# Designing an antibody against TusB

The target is protein TusB from Enterobacter sp.: MLHTLSHSPWHADIEGLLRMLGDGDELLLIQDGVLAAIDGGRFIEILNNAPIKVIALKDDIDARGLAGQISTKIDVVGYTDFVKLAIKHPTQMSW

The starting antibody Fv, with heavy (HC) and light (LC) chains each numbered sequentially: VH: QITLKESGPTLVKPTQTLTLTCTFSGFSRSTYSDFDSWIRQPPGKALEWLASIFGDVFKLYNPSLKSRLTVTKDTSKNQVVLTMTNMDPVDTATYYCARDTPSDTEYWGQGTLVTVSS VL: DIQMTQSPSSLSTSVGDRVTITCRASQDGFGPLAWYQQKPGKAPKLLIYDATSLQSGVASRFSGSGSGTDFTFTISSLQPEDVATYFCQQYLLVPETFGQGTKLEIK

Predicted structure:
């Protein structure tokens, strides 16, 4: 399953997201969701301790002026890779 | 309605360990992504964040105090506990517990003044 | 750690006046900024979160604006009950940090 976080992590059910993780699931951060990937932030520590691969969309990072502030543990991808993730997973859940 | 109350000693001697308990009253603990935090305020000074716990496992500490702090949560008792070692007179402050929720609701306890002196 | 530099440190003005308080963050960041009111002997009360969002149950005369490093808190028309100390808080980075406060008084 592809989990997509598009809202600020301060306003999202992160505990619910963590409880619903299954094997092979991935987390895609888009829009305000990219704030969860800030190095030194509250949520990156939570996500780094979770059994899930976390990916963030470069365009949304750049649009917010966050380049250089993203944790090095987060894969940053362009639109082409974003499309590949959407195709790879037969189901998706928005957060 | 949720209310928060800090409890523990109000007077502590230098070098002793402080243990504070925050008790949540009302209905059960939130299942929404809540952070439970300890914040202190020295008399006449700015607030200082100490520690937070998310769920009962994920813990965050102020790096300047991390070696002295432990936060734990007992969901069966609706309690969050802060332990702070090696207390010093500069640690004299009002200690607050707080809970923030994704629904933009934030709750604070009334605070408890802890004085550290001989 | 992000330092929050708040100004002015104190302000004395009249009922009905517009009040403006500023916070400057030592590091650029998007949005996770709050404004609090604290009266003597009481816990802080959240007024504004995410720089601009009004907390439920808070009067509409309170507002927040700004982004990046510069943030502004405004009371559009000061009321007698608004006498308090006001703080900003950044919660983007750990440790979360607070401004030193602005003491607001009525002439």
């Amino acid at each position: 399953m592809l989990h997509t976080l598009s809202h600020s992590p301060w306003h999202a059910d992160i505990e619910g997201l963590l409880r619903m993780l299954g094997d092979g699931d991935e987390l895609l951060l888009i829009q305000d969701g990219v704030l969860a990937a800030i190095d030194g932030g509250r949520f990156i520590e939570i996500l780094n301790n979770a059994p899930i691969k976390v990916i963030a969309l470069k365009d949304d990072i750049d649009a917010r002026g966050l380049a250089g502030q993203i944790s090095t543990k987060i894969d940053v991808v362009g639109y082409t890779d974003f499309v590949k993730l959407a195709i790879k997973h037969p189901t998706q859940m928005s957060w | 309605q949720i209310t928060l109350k800090e409890s523990g000693p109000t007077l502590v001697k230098p070098t002793q360990t402080l243990t504070l308990t925050c008790t949540f009253s009302g209905f059960s603990r939130s299942t929404y992504s809540d952070f439970d935090s300890w914040i202190r305020q020295p008399p006449g000074k700015a607030l200082e964040w100490l520690a937070s716990i998310f769920g009962d496992v994920f813990k965050l500490y102020n790096p300047s105090l991390k070696s002295r702090l432990t936060v734990t949560k007992d969901t069966s008792k609706n309690q969050v506990v802060l332990t702070m070692t090696n207390m010093d007179p500069v640690d004299t402050a009002t200690y607050y517990c707080a809970r923030d929720t994704p629904s933009d609701t934030e709750y604070w306890g009334q605070g408890t003044l802890v004085t550290v002196s001989s | 750690d992000i330092q929050m530099t708040q100004s002015p440190s104190s302000l004395s003005t009249s009922v009905g006046d517009r009040v403006t308080i500023t916070c400057r963050a030592s590091q650029d960041g998007f949005g996770p900024l709050a404004w609090y009111q604290q009266k003597p002997g009481k816990a802080p009360k959240l007024l504004i979160y995410d720089a601009t969002s009004l907390q439920s149950g808070v009067a509409s005369r309170f507002s927040g604006s700004g982004s990046g490093t510069d943030f502004t808190f405004t009371i559009s028309s000061l009321q007698p009950e608004d006498v308090a100390t006001y703080f900003c808080q950044q919660y983007l980075l750990v440790p979360e940090t607070f401004g030193q406060g602005t003491k607001l008084e009525i002439k």

All structures and binding outcomes here are computed predictions, not measurements.

## 1. HC Leu60 to Phe

Problem: If the starting design acquires HC Leu60 to Phe in CDR-H2, which way does binding move?

Solution: Slightly upward, by prediction, and this mutant becomes the current lead. Leucine rests against target Arg42, while phenylalanine also reaches target Glu45 and Ile46. The broader ring probably covers this helix better, although HC Asp100 loses its salt bridge to Arg42.

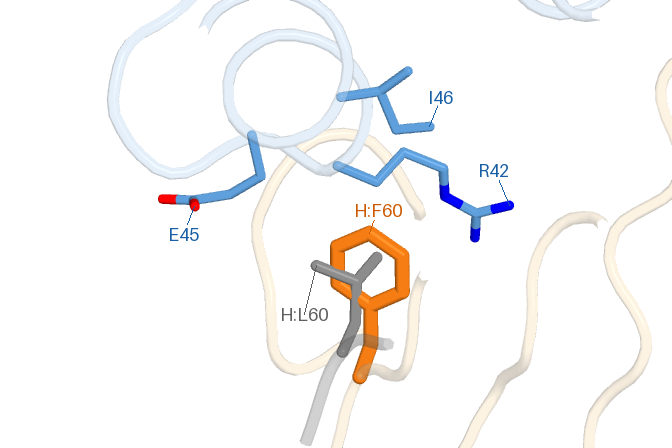
HC Leu60 to Phe, with the old side chain gray, the new one orange, and target Arg42, Glu45 and Ile46 blue. Throughout, dashed lines are the polar contacts of just the one model drawn; only those that persist from model to model count as bonds in the text.

## 2. HC Thr101 to Leu

Problem: Would a mutant with HC Thr101 to Leu in CDR-H3 beat the current lead?

Solution: No, it is predicted to fall short. Threonine only grazes target Trp10, whereas leucine hydrogen-bonds through its backbone to target Arg42. However, HC Asp104 and LC Asp50 lose their hydrogen bonds to target His11, and HC Phe35 leaves target Phe43. The larger side chain may unsettle the surrounding interface.

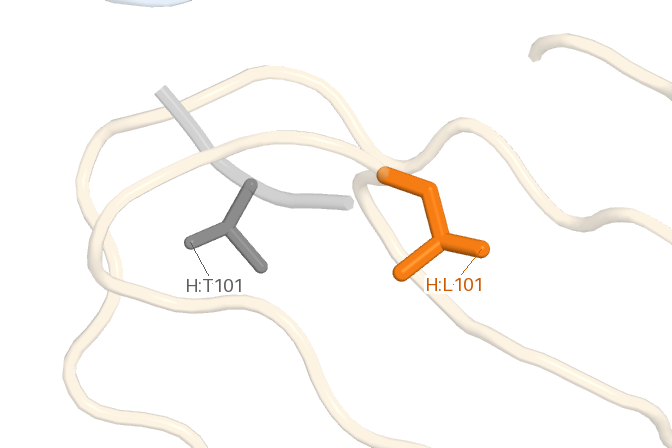
HC Thr101 to Leu, with the old binder laid onto the new pose.

## 3. HC Thr31 to Tyr

Problem: Does HC Thr31 to Tyr in CDR-H1 make a tighter or looser binder than the current lead?

Solution: Neither, as predicted affinity is about the same. Threonine has no stable contact, and tyrosine merely brushes target Glu15 and Arg19. Its neighbours gain contacts with target Asp13 and Glu15, but the ring itself probably buries too little surface to matter.

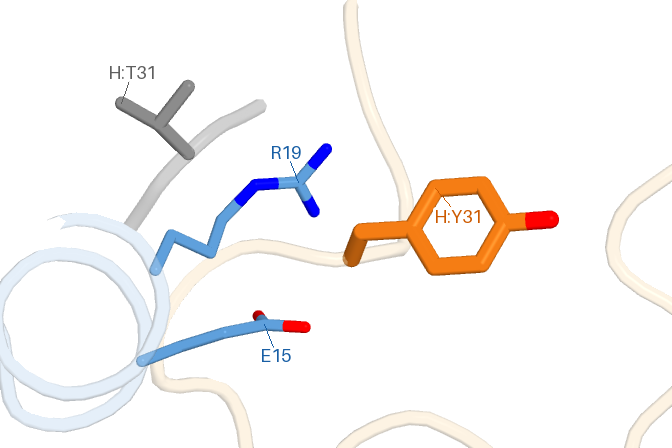
HC Thr31 to Tyr near target Glu15 and Arg19, with the old binder laid onto the new pose.

## 4. LC Tyr91 to Ile

Problem: Where does binding go if the current lead takes on LC Tyr91 to Ile in CDR-L3?

Solution: It is expected to stay flat. Both side chains lie against target Trp10, suggesting that a nonpolar surface serves here with or without a ring. Elsewhere, HC Asp100 regains its salt bridge to target Arg42, while LC Leu92 loses target Ile38.

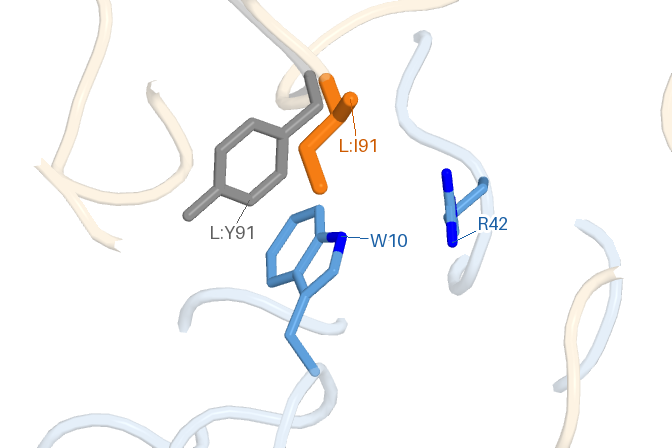
LC Tyr91 to Ile, with target Trp10 and Arg42.

## 5. HC Asp104 to Asn

Problem: If built, would the CDR-H3 mutant HC Asp104 to Asn outdo the current lead?

Solution: Probably not, since they are predicted to be even. Aspartate touches and hydrogen-bonds to target His11, whereas neutral asparagine holds no lasting contact. New interactions, including a hydrogen bond from HC Ser33 to target Glu15, may offset the loss.

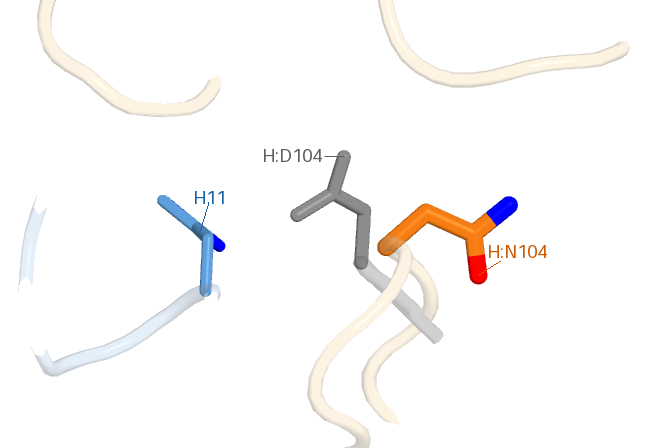
HC Asp104 to Asn, with target His11.

## 6. LC Leu93 to Ser

Problem: Relative to the current lead, does LC Leu93 to Ser in CDR-L3 tighten or loosen binding?

Solution: Modelled binding is looser. Leucine sits against target Gly40, while the small, polar serine only skims Gly40 and Gly41. Glycine leaves the backbone exposed, and a larger side chain probably covers it better. Despite some gains elsewhere, neighbouring LC Val94 also loses its packing against target Arg42.

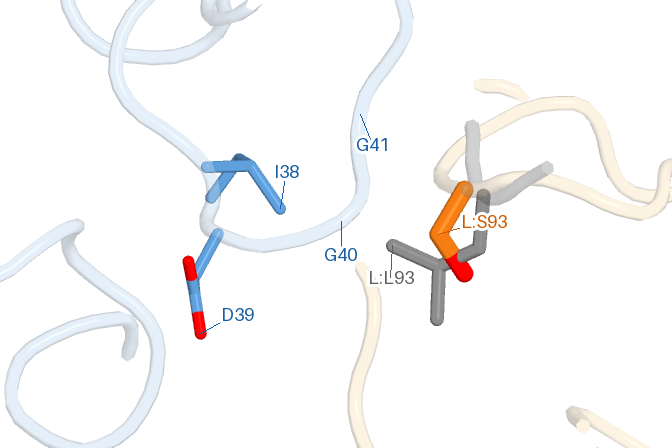
LC Leu93 to Ser, with target Ile38, Asp39, Gly40 and Gly41.

## 7. LC Val94 to His

Problem: Suppose the current lead acquires LC Val94 to His in CDR-L3. Which way does binding shift?

Solution: Hardly at all, by prediction. Both residues lean on target Arg42 and form a backbone-to-backbone hydrogen bond with target Gly40. That bond uses no side-chain atoms, which may explain why the substitution is tolerated.

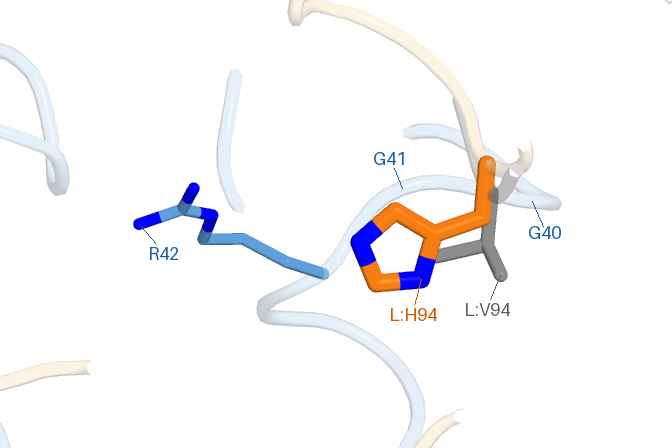
LC Val94 to His, with target Gly40, Gly41 and Arg42.

## 8. LC Phe30 to Asn

Problem: Would LC Phe30 to Asn in CDR-L1 improve on the current lead?

Solution: Probably not, as computed binding is about level. Phenylalanine makes a hydrophobic contact with target Leu66, whereas asparagine hydrogen-bonds to the backbone of target Arg64. One kind of interaction appears to replace another of similar worth.

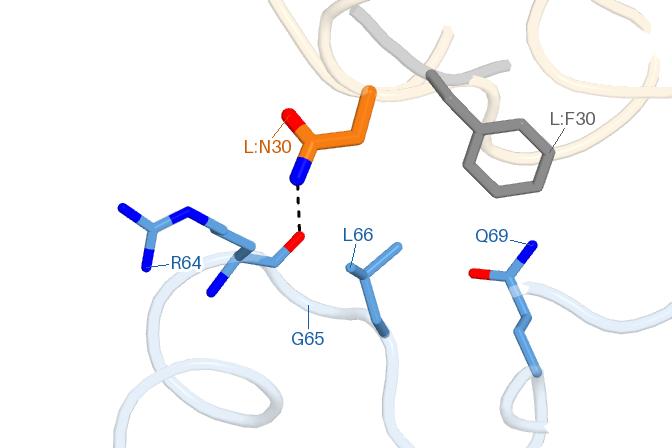
LC Phe30 to Asn, with target Arg64, Gly65, Leu66 and Gln69.

## 9. LC Tyr49 to Gln

Problem: Is the framework mutant LC Tyr49 to Gln a tighter or looser binder than the current lead?

Solution: Neither, because predicted affinity roughly matches. Tyrosine's ring rests on target His11, which glutamine scarcely reaches. Salt bridges from HC Arg29 to target Glu15 and from HC Asp100 to target Arg42 appear and may compensate.

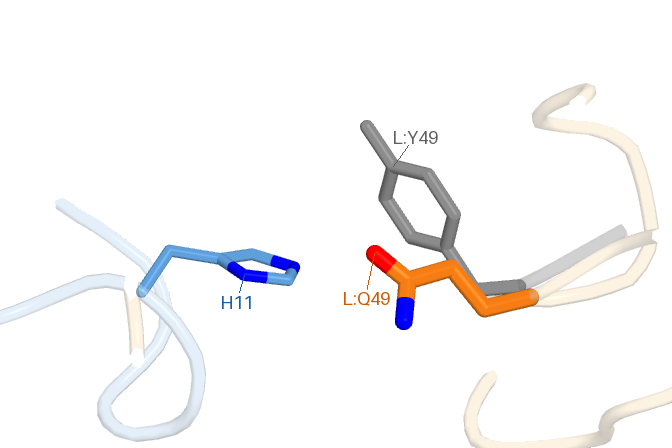
LC Tyr49 to Gln, with target His11.

## 10. HC Ser103 to Arg and LC Pro32 to Gln

Problem: How does binding move if the current lead takes both HC Ser103 to Arg in CDR-H3 and LC Pro32 to Gln in CDR-L1?

Solution: Upward, by prediction, and both substitutions join the current lead. The arginine lightly touches target His11, where serine had no stable contact. The glutamine lies against target Leu35, whereas proline lay against Trp10. HC Asp104 also loses its hydrogen bond to target His11. These contacts do not clearly explain the gain, and neither substitution can be credited alone.

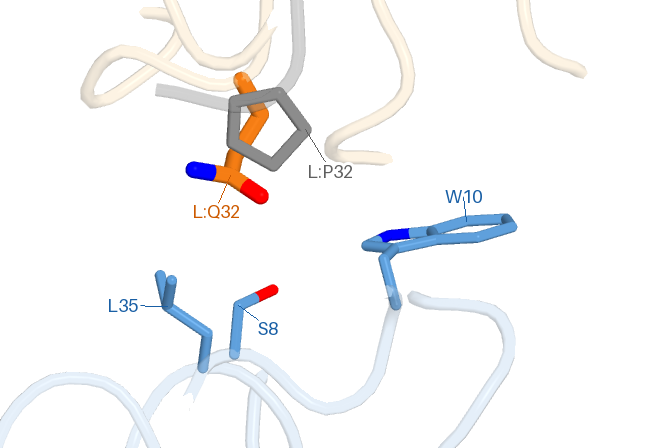
LC Pro32 to Gln, with target Ser8, Trp10 and Leu35.

## 11. HC Pro102 to Arg

Problem: Would a mutant carrying HC Pro102 to Arg in CDR-H3 surpass the current lead?

Solution: No, they are expected to be about even. Proline contacts target His11 and Ala12. Arginine keeps His11 and adds a backbone hydrogen bond to it, perhaps making up for Ala12. Elsewhere, HC Thr31 engages target Glu15 and Arg19, while HC Phe35 loses target Ile46.

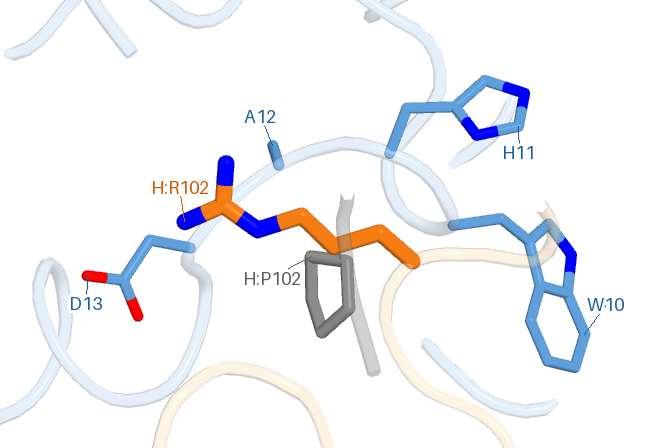
HC Pro102 to Arg, with target Trp10, His11, Ala12 and Asp13.

## 12. HC Tyr32 to Asn

Problem: Compared with the current lead, is binding tighter or looser with HC Tyr32 to Asn in CDR-H1?

Solution: It is predicted to be looser. Tyrosine lies against target Asp13, but the shorter asparagine only grazes target Glu15. Target His11 regains its hydrogen bond with HC Asp104 while losing contact with HC Pro102. Removing the ring's broad surface is a plausible cause of the decline.

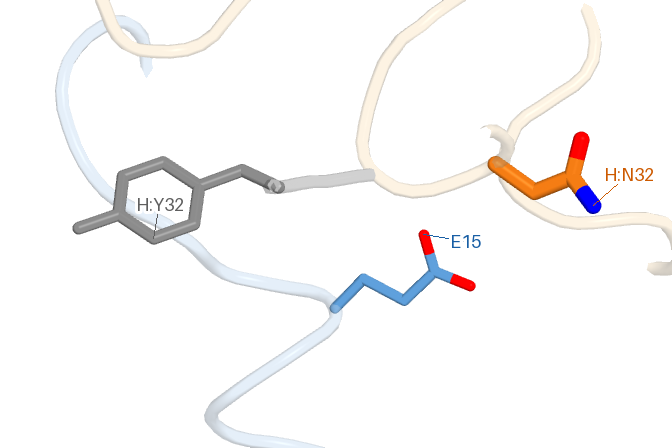
HC Tyr32 to Asn near target Glu15, with the old binder laid onto the new pose.

## 13. HC Pro102 to Ile

Problem: If the current lead acquires HC Pro102 to Ile in CDR-H3, which direction does binding take?

Solution: Downward, by prediction, despite new polar contacts elsewhere. Like arginine, isoleucine keeps target His11 and loses Ala12, but it lacks arginine's backbone hydrogen bond to His11. That difference may matter, or its branched side chain may suit the loop poorly.

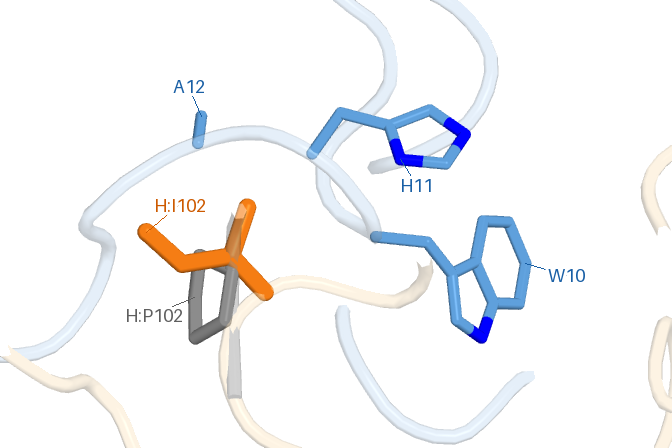
HC Pro102 to Ile, with target Trp10, His11 and Ala12.

## 14. HC Ser33 to Tyr

Problem: Would the CDR-H1 mutant HC Ser33 to Tyr beat the current lead?

Solution: No, its computed binding falls short. Serine only skims target Asp13 and Glu15, while tyrosine presses against Glu15, Leu18 and Arg19. Meanwhile HC Phe54 gives up target Ile14 and Glu15 for Leu18. The new ring may displace one that is already well seated on this helix.

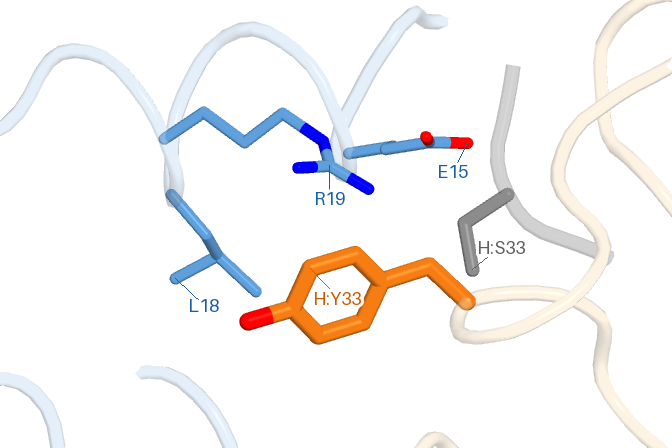
HC Ser33 to Tyr, with target Glu15, Leu18 and Arg19.

## 15. LC Glu96 to Asp

Problem: Does LC Glu96 to Asp in CDR-L3 give a tighter or looser binder than the current lead?

Solution: Slightly tighter, by prediction, so the substitution is kept. Both acids form a salt bridge with target Arg42. The shorter aspartate may hold that bridge with less flexibility to give up, but the contacts themselves show no reason for the gain.

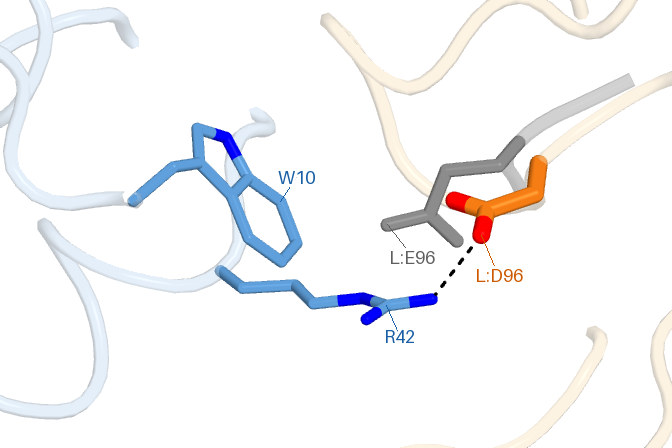
LC Glu96 to Asp, with target Trp10 and Arg42.

## 16. HC Tyr32 to Asn and LC Gln32 to Ile

Problem: Where does binding go if the current lead takes HC Tyr32 to Asn in CDR-H1 together with LC Gln32 to Ile in CDR-L1?

Solution: Probably downward, though the prediction is uncertain. In the HC, both tyrosine and asparagine contact target Glu15 here. In the LC, isoleucine trades target Leu35 for Trp10, while HC Phe35 loses its own contact with Trp10. The HC substitution fared worse alone in an earlier lead, making it a suspect, but this pair does not separate the effects.

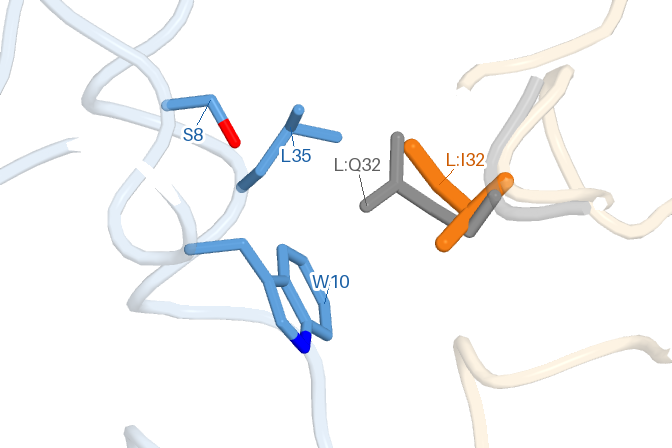
LC Gln32 to Ile, with target Ser8, Trp10 and Leu35.

## 17. HC Asp34 to Leu

Problem: If built, would the CDR-H1 mutant HC Asp34 to Leu outdo the current lead?

Solution: Yes, it is predicted to bind better and becomes the current lead. Aspartate makes no lasting contact, whereas leucine nestles against target Trp10, Ile14 and Phe43. A charge is costly to bury among such nonpolar residues, so leucine probably suits the patch far better. HC Trp49, Phe54 and Pro102 also gain contacts with target Arg42, Leu18 and Asp13, respectively.

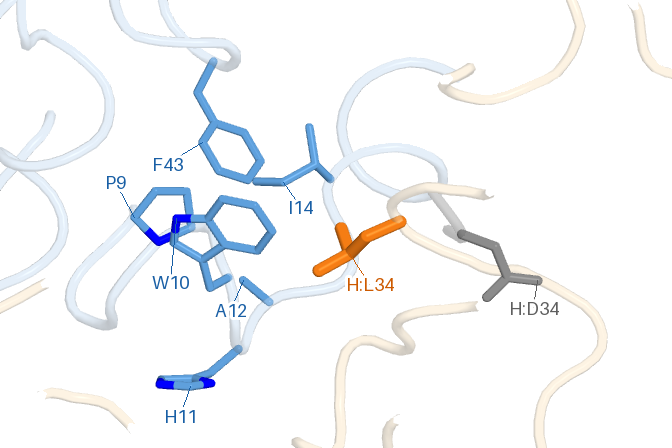
HC Asp34 to Leu, with target residues including Trp10, Ile14 and Phe43.

## 18. HC Phe58 to Tyr and LC Leu93 to Tyr

Problem: Relative to the current lead, do HC Phe58 to Tyr in CDR-H2 and LC Leu93 to Tyr in CDR-L3 together tighten or loosen binding?

Solution: Modelled binding is slightly looser, so neither is kept. The HC tyrosine retains target Ile46 but loses Asn49. The LC tyrosine exchanges target Gly40 for Ile38 and hydrogen-bonds to Gln69. HC Leu34 also loses target Ile14. Lost packing may outweigh the new polar contacts, but neither substitution can be blamed alone.

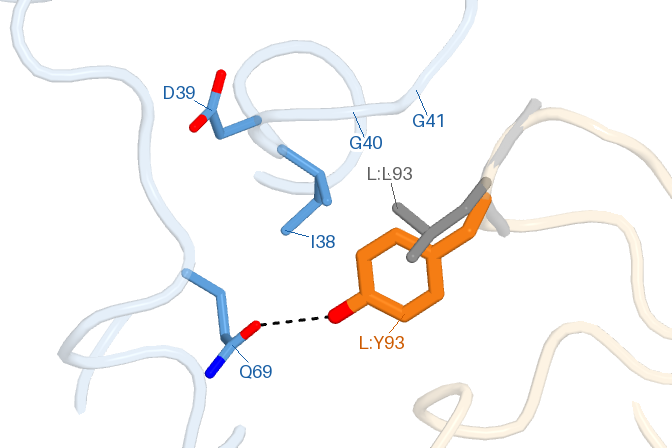
LC Leu93 to Tyr, with target residues including Ile38, Gly40 and Gln69.

## The final design and what TusB wants

The best design is mutant 17, predicted to bind far better than the start. It carries HC Asp34 to Leu, HC Leu60 to Phe, HC Ser103 to Arg, LC Pro32 to Gln and LC Glu96 to Asp.

Its sequence: VH: QITLKESGPTLVKPTQTLTLTCTFSGFSRSTYSLFDSWIRQPPGKALEWLASIFGDVFKFYNPSLKSRLTVTKDTSKNQVVLTMTNMDPVDTATYYCARDTPRDTEYWGQGTLVTVSS VL: DIQMTQSPSSLSTSVGDRVTITCRASQDGFGQLAWYQQKPGKAPKLLIYDATSLQSGVASRFSGSGSGTDFTFTISSLQPEDVATYFCQQYLLVPDTFGQGTKLEIK

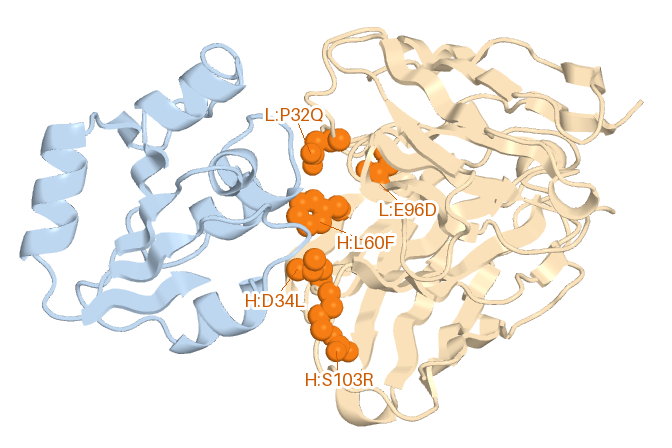
The final complex, with the target pale blue, the binder pale orange, and side chains that differ from the start as orange spheres.

The predictions favor a hydrophobic centre, with HC Leu34 against target Trp10, Ile14 and Phe43, and the aromatic rings of HC Phe35, Phe54, Phe58 and Phe60 around target Ile46. Target Arg42 is met by packing and by an acid at LC position 96, where aspartate has a slight edge. Target His11 takes hydrogen bonds from HC Asp104 and LC Asp50, although the former is replaceable. Target Gly40 is covered by LC Leu93 and bonded to the backbone of LC Val94. HC Arg103 and LC Gln32 are favored as a pair, while LC positions 30, 49, 91 and 94 tolerate the alternatives tried.

The predictions disfavor small polar replacements for HC Tyr32 or LC Leu93, as well as tyrosine at HC position 33, leucine at HC position 101 and isoleucine at HC position 102. Added bulk appears to pay when it reaches nonpolar target surface and leaves the neighbouring packing intact.